# A helical minibinder against an Ignavibacteria HEAT repeat protein

## The starting interface

The starting design was a 92-residue minibinder that laid its second and fourth helices against a HEAT repeat domain-containing protein from Ignavibacteria. Structures and outcomes alike were computed, so the effect of each swap is a prediction, not a measurement.

Target sequence: MTKLILVLISLITFSTFAGNNKGDKVNDYAVASLIMGINSNNFGLRTSAAYMLGELKCEKGVIPLMRMLKSENREDARIVAALALFKIGNAKGIFAIKQAIKFDQSERVRRLCTNFYHAYSEKSTVIELLAHR

Starting binder: MTKKEAKEIIKKVLSKSGLDEASQKKLYNAISYFLTNAINDGDNEEEESGVTEEEVKEVVKKLVDAVKKGDKKAYLEILYKADKKFAGRRFQ

Predicted starting complex, target first:
């Protein structure tokens, strides 16, 4: 883990744009619904919440999404989690995607995670090259 | 009630809530995903559940009220109770 990248990757993930913040109390409730949903015993709640956390690029979803990628019994749920982690682009989530390439029992999940990881790596390489200049 | 019908109820309650349009859209997205999957965890939007329109409407009104009061604890409790209650109704 080098902070090196550091700054650069934060530029990409700076996208951290964050959802806004200062006056948007309703966004806090929407995020809270998604975090409760991804931790539910209900499969459809977990997968729909995972999809939305990725769409919103919500950093608070990274840890539960990583758990979902590792632990969901169904490959389609693991794929939704991987796609969400890829959209968020957080380094911990990308590491989890890389681990799934090696260890997921489903060839389809491994293949999709390979594609996600390569797409992420290409972006990072371009930005590193630009920053090196 | 089906997922499709539940989505319409959620939209209707939010449109009467007094919240601004951006807030309505954000809550619609979050609540819709939560409640429609709480009433039926399958993919079929047209499948009937054992949950009634009145039950969905009441939950959404309570969620909106909690948001307006700034009571995040109540909001989460309502979601949790709805998920447990509706789980007992699926595919009955």

Binder helix 2 ran from target Val26 to target Leu45 and Ser48. Helix 4 covered target Ala32, Ser33 and Met36, while the end of helix 3 and the following loop gathered around target Tyr29. Each candidate was made from the running best and compared with it. All swaps were in the binder.

## The edges of the site

The first candidate, p.Asp83Gln, replaced an aspartate that hydrogen-bonded to target Ser40 and rested on target Leu45. Predicted affinity was essentially unchanged, and the starting design stayed. Gln83 kept the Leu45 contact without the hydrogen bond, suggesting that this bond contributed little.

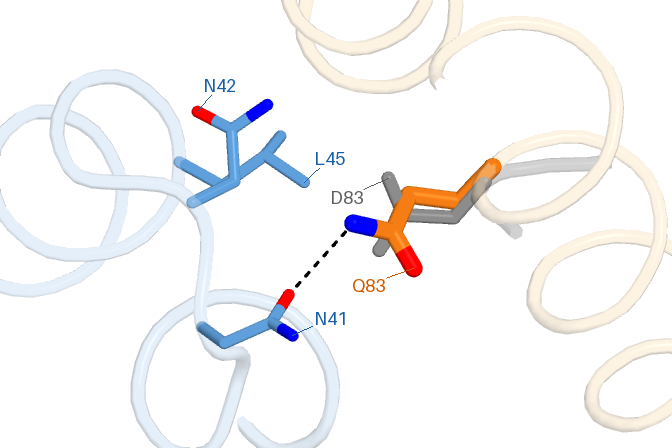
Binder p.Asp83Gln near target Asn41, Asn42 and Leu45, with the old side chain gray, the new one orange and target residues blue. Dashes in these pictures mark polar contacts in a single prediction; the text goes by what most predictions agree on, which may be fewer bonds.

Next came p.Lys26Gln + p.Asp41Pro. Binder Lys26 had formed a salt bridge with target Asp24 and leaned on target Asn27, while binder Asp41, in a loop, grazed target Asn42, Phe43 and Gly44. The pair ranked better and became the running best. Gln26 now lay against target Val26, and Pro41 skimmed target Asn42 and Gly44. Binder Tyr33 gained a hydrogen bond to the backbone of target Leu45, while binder Asn37 lost one to target Ser48. Proline may have stiffened the loop, but neither swap could be credited alone.

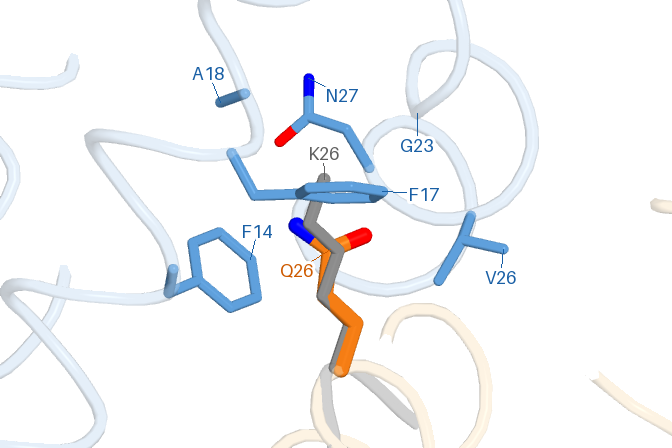
Binder p.Lys26Gln with target Val26, Asn27 and neighboring residues.

## The faces of helices 2 and 4

In p.Ala30Gly, the binder gave up a methyl group that sat against the target's own Ala30. The calculation disfavored this and found no reliable pose. In this background the methyl may have supplied useful packing or steadied the helix, which glycine tends to loosen.

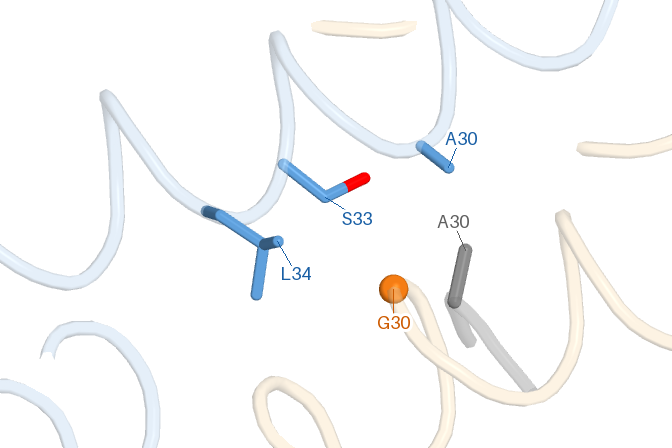
Binder p.Ala30Gly facing target Ala30, Ser33 and Leu34.

Binder Tyr33 spread across target Leu34, Leu45, Ser48, Ala49 and Met52, besides bonding to the Leu45 backbone. With p.Tyr33Pro, the ranking hardly moved, and the swap was not kept. Pro33 retained only Met52, while binder Ser23 and Asn29 picked up target Val26 and Met52, respectively. Since proline usually strains a helix, the tie hinted that the ring's broad contacts were worth less than they looked.

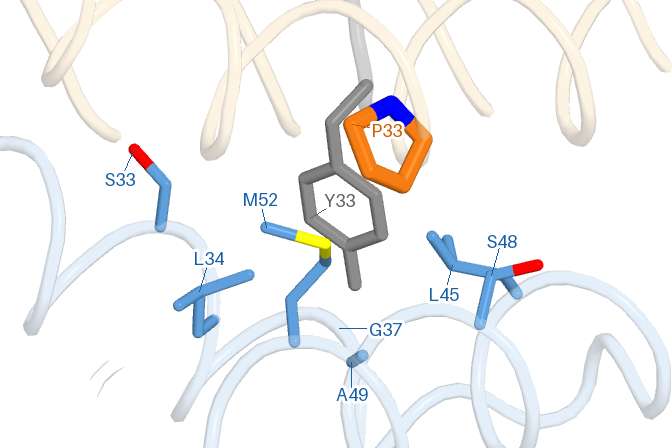
Binder p.Tyr33Pro with target Leu34, Leu45, Ser48, Ala49 and Met52.

The candidate p.Phe34Leu + p.Tyr80Trp changed two aromatics that both touched target Met36, with binder Phe34 also reaching target Leu45. Predicted affinity decreased sharply, and the binder could not be placed with confidence. Reshaping both sides of the packing around Met36 may have spoiled the fit, though the swaps' separate effects were unknown.

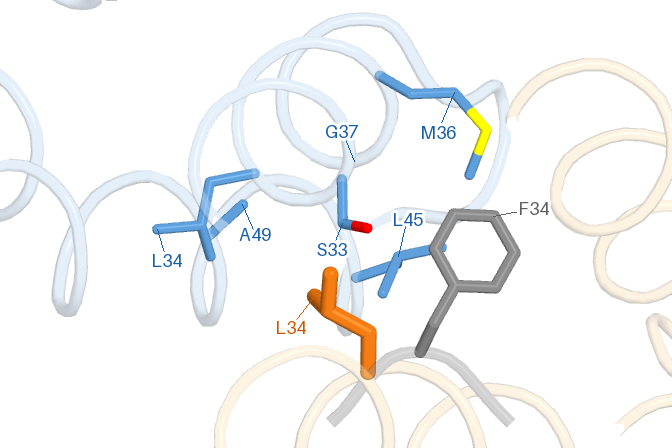
Binder p.Phe34Leu beside target Met36, Gly37 and Leu45.

A single swap, p.Tyr80Met, again altered the ring lying on target Met36. It ranked worse. Met80 only brushed that residue, and the return of the bond from binder Asn37 to target Ser48 did not compensate. A flexible chain probably covered the methionine less well than tyrosine had.

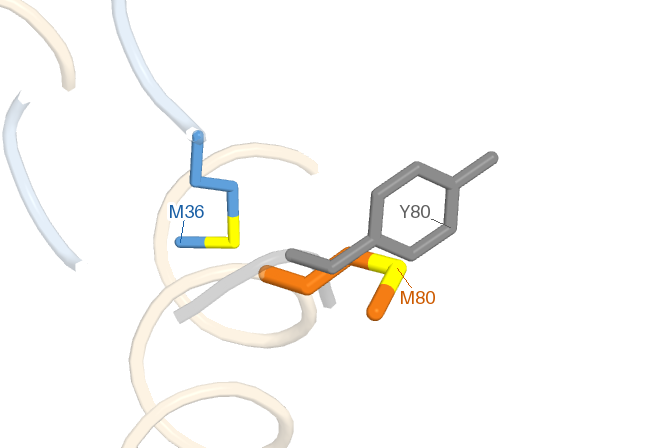
Binder p.Tyr80Met next to target Met36.

With p.Ala30Met, a long side chain replaced the binder methyl facing target Ala30. This was strongly disfavored by the calculation, which gave no dependable pose. The helices came close here, and there was probably no room for methionine.

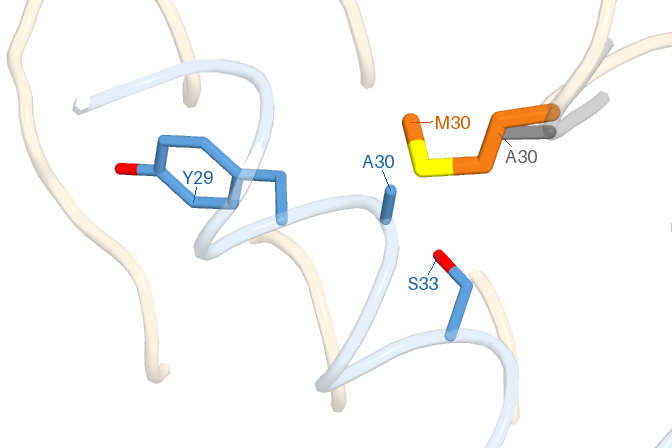
Binder p.Ala30Met opposite target Tyr29, Ala30 and Ser33.

Binder Ala38 made only glancing contact with target Asn42 before p.Ala38His. Predicted affinity fell steeply, and the docking became uncertain. The imidazole may have crowded the target's loop or the binder's own fold, as a lightly touching residue need not have space around it.

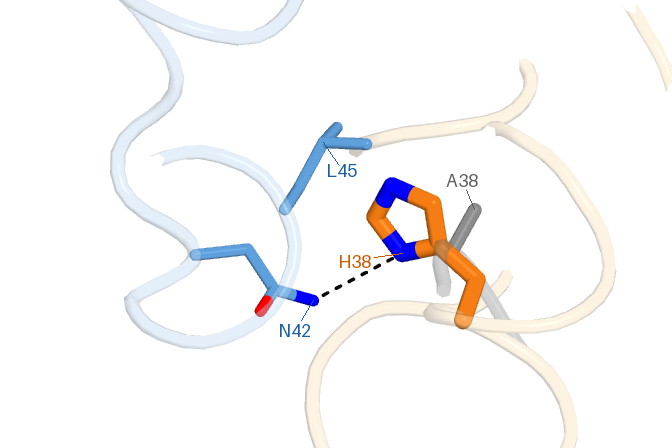
Binder p.Ala38His near target Asn42 and Leu45.

In p.Gly70Val + p.Leu79Pro, the binder's loop glycine had been just touching target Tyr29, and its leucine had lain on target Ser33 and Met36. The candidate ranked far worse, with no convincing pose. Proline could have both disrupted helix 4 and removed hydrophobic packing, although valine's share could not be separated.

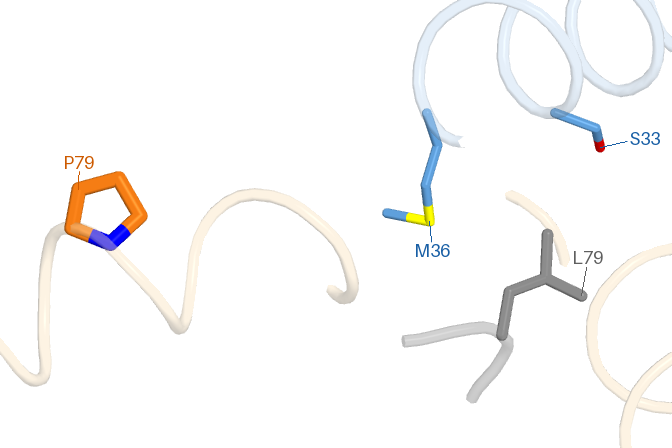
Binder p.Leu79Pro with target Ser33 and Met36.

## The middle of helix 2

The swap p.Tyr33Thr removed the binder ring that spanned target Leu34, Leu45, Ser48, Ala49 and Met52, along with its backbone hydrogen bond. Predicted affinity increased greatly, making this the running best. Thr33 touched just target Leu34 and Ser48. Binder Ala30 now reached target Leu34, binder Ser23 met target Val26, and binder Gln26 moved from Val26 to target Asn27. A compact residue probably let the helix settle more snugly, without the backbone cost of proline.

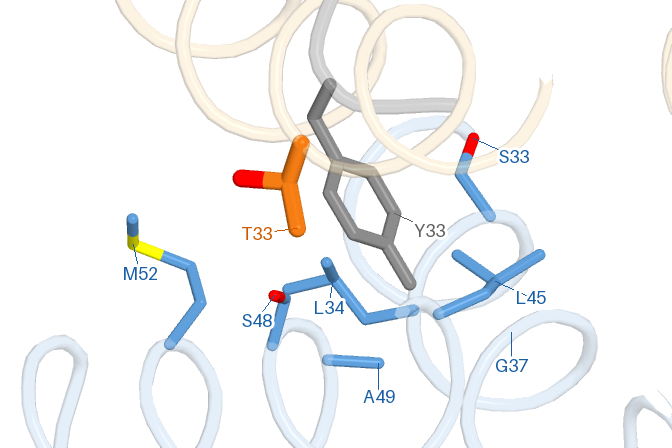
Binder p.Tyr33Thr among target Leu34, Leu45, Ser48, Ala49 and Met52.

Then p.Ala30Gly was tried in this background, where the binder's alanine touched target Ala30 and Leu34. The calculation favored it, and it was carried forward. Gly30 lightly touched target Ala30, Ser33 and Leu34, and binder Tyr75 gained a hydrogen bond to the backbone of target Tyr29. The same swap had ranked worse alongside binder Tyr33, so its effect depended on that neighbor. Perhaps losing the methyl allowed a closer approach only once the bulky ring was gone.

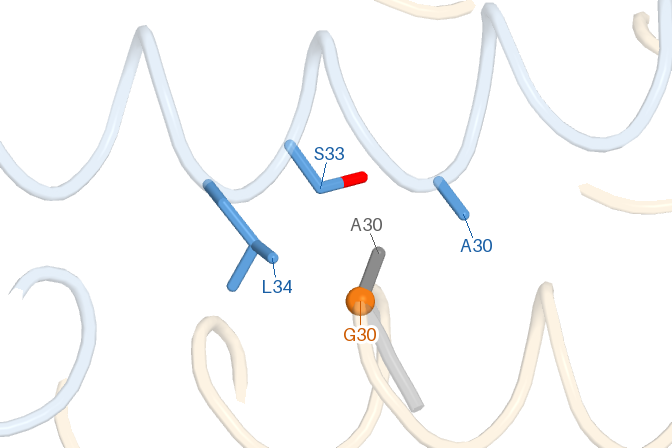
Binder p.Ala30Gly against target Ala30, Ser33 and Leu34.

## Around target Val26, Asn27 and Tyr29

On binder helix 3, p.Ala66Phe enlarged a residue at the fringe of target Tyr29. It ranked much worse and yielded no trustworthy pose. The added ring may have disturbed the binder's helix packing or the niche that held the tyrosine.

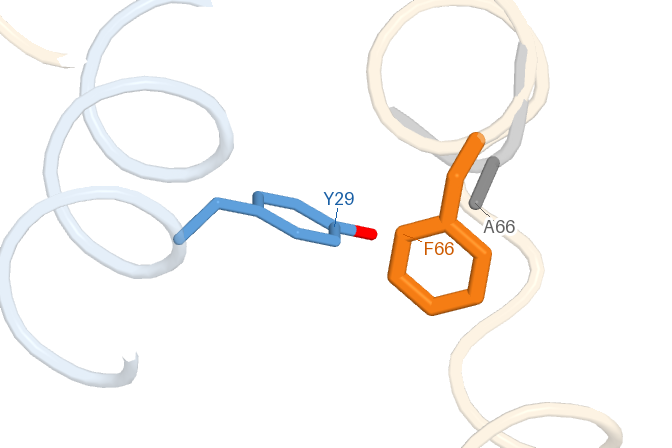
Binder p.Ala66Phe beside target Tyr29.

Binder Leu27 rested on target Val26, and p.Leu27Ser made it small and polar. A large decrease in predicted affinity followed. Ser27 held no consistent contact, and binder Asn29 lost its hold on target Leu56. The leucine had likely anchored this end of helix 2 by burying the valine.

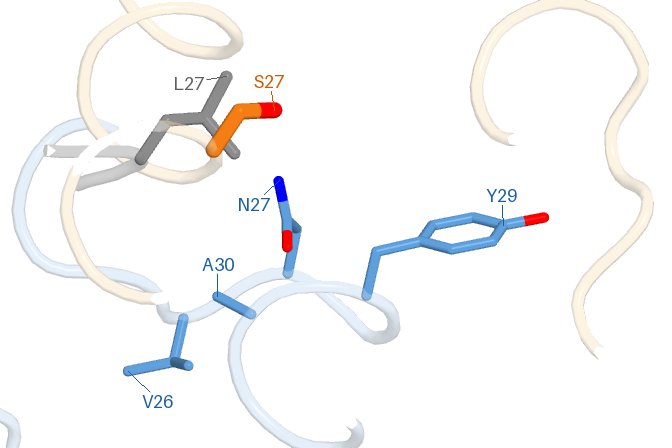
Binder p.Leu27Ser near target Val26, Asn27, Tyr29 and Ala30.

Next door, p.Gln26His replaced the glutamine lying against target Asn27. The calculation disfavored it. His26 kept that contact and even added a hydrogen bond to Asn27, so the contacts did not explain the decline.

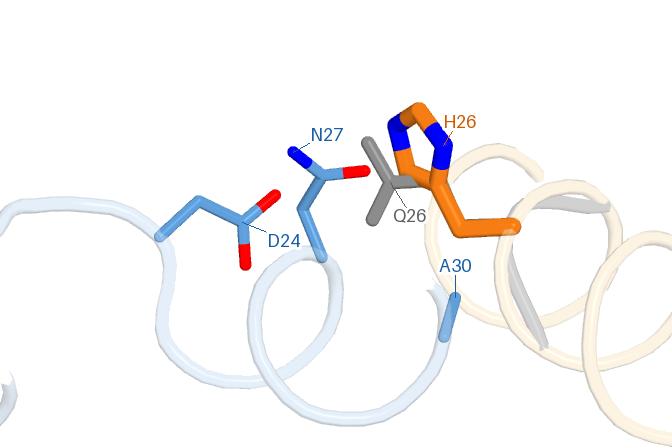
Binder p.Gln26His with target Asp24, Asn27 and Ala30.

## The Ser48 patch and the Tyr29 loop

Binder Asn37 hydrogen-bonded to target Ser48, sat against target Gly44 and Leu45, and made a backbone hydrogen bond to target Asn42. With p.Asn37Leu, predicted affinity dropped substantially. Leu37 preserved the backbone bond and the packing, but could only press against Ser48. Covering a hydroxyl without offering it a partner was the likely cost.

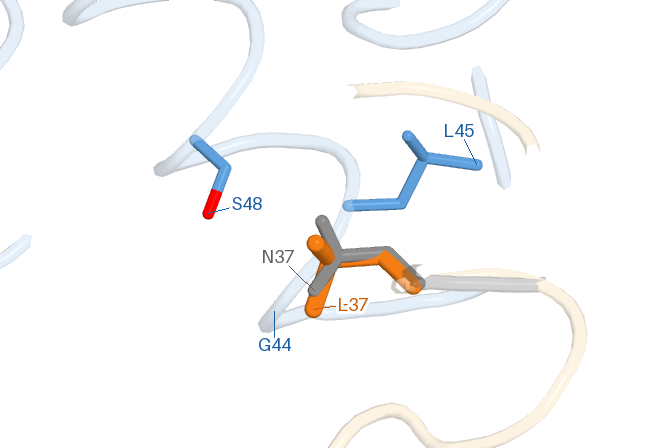
Binder p.Asn37Leu with target Gly44, Leu45 and Ser48.

The candidate p.Gly70Trp changed the loop residue whose backbone bonded to target Tyr29. It ranked about level with the running best and was not retained. Trp70 kept the bond and spread over target Lys25, Val26 and Tyr29, while binder Val67 also reached Val26. The loop evidently had room, but extra contact at this rim brought no computed gain.

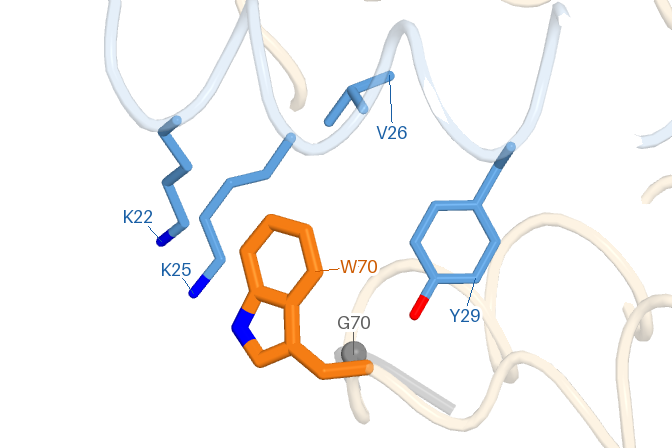
Binder p.Gly70Trp alongside target Lys22, Lys25, Val26 and Tyr29.

## Helix 2 over target Leu34 and Met36

In p.Thr33Phe, a ring replaced the binder threonine touching target Leu34 and Ser48. The result ranked far worse. Phe33 additionally reached target Leu45, Ala49 and Met52, much as tyrosine had, but binder Asn29 lost target Leu56 and binder Asn37 lost target Gly44. This supported the idea that a ring here propped the helix out of its preferred seat.

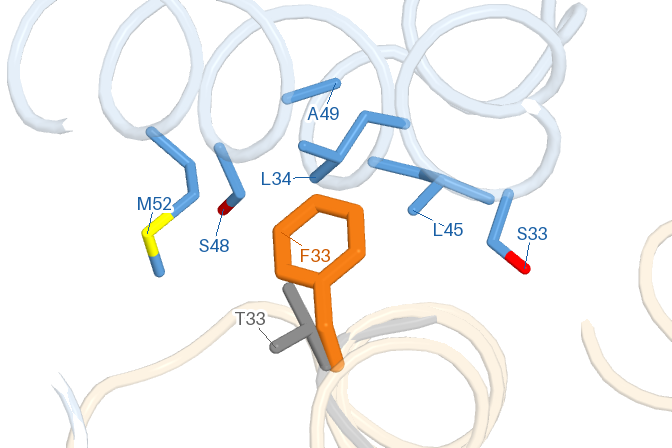
Binder p.Thr33Phe across target Leu34, Leu45, Ser48, Ala49 and Met52.

The swap p.Phe34Val shrank the binder residue lying on target Met36, Gly37 and Leu45. Predicted affinity held roughly steady, so the running best stayed. Val34 touched target Ser33, Met36 and Leu45, and binder Thr33 gained target Ala49. Meanwhile, binder Tyr75 lost its bond to the target Tyr29 backbone, and binder Leu76 left target Met36. These shifts may have balanced out, and a ring appeared dispensable here.

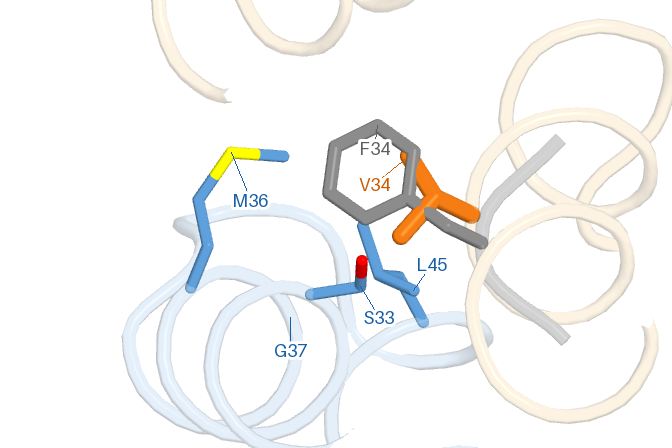
Binder p.Phe34Val with target Ser33, Met36, Gly37 and Leu45.

## What the target wants

The overall best carried p.Lys26Gln + p.Ala30Gly + p.Tyr33Thr + p.Asp41Pro. It ranked far better than the start, and its interface was predicted with confidence.

Final binder: MTKKEAKEIIKKVLSKSGLDEASQKQLYNGISTFLTNAINPGDNEEEESGVTEEEVKEVVKKLVDAVKKGDKKAYLEILYKADKKFAGRRFQ

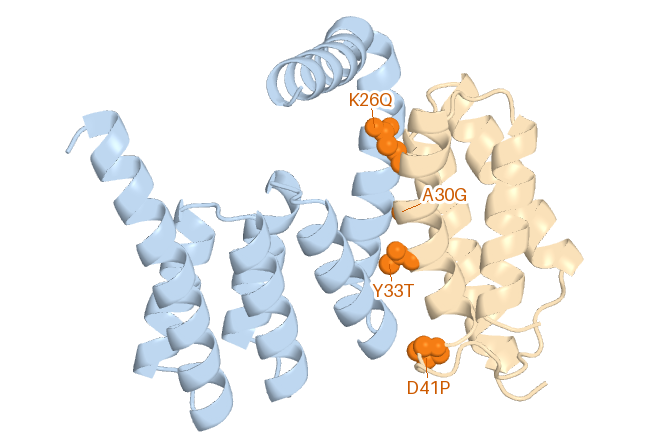
The final complex, with the target pale blue, the binder pale orange and side chains that differ from the start as orange spheres.

The predictions favored a close-fitting helix 2, with compact threonine at binder position 33 and, given that threonine, glycine at 30. They favored hydrophobic cover from binder Leu27 over target Val26, and a polar partner, binder Asn37, for target Ser48. Binder position 34 accepted phenylalanine or valine over target Met36 and Leu45. Glutamine outranked histidine at binder position 26, though it had entered only together with Pro41.

On the other flank, binder Val67, Lys72, Tyr75 and the backbone at 70 and 71 held target Tyr29, while binder Leu76 and Leu79 covered target Met36. Most of these contacts were not tested singly. Tyrosine was preferred to methionine at binder position 80, although it was not among the final design's main contacts.

The calculation disfavored bulk at binder positions 30, 38 and 66, aromatic rings at 33, serine at 27 and leucine at 37. Proline within helix 4 was suspect too, though tested only in a pair. Overall, the predictions favored side chains that let the helices sit close and matched the local polarity over those that merely touched more of the target.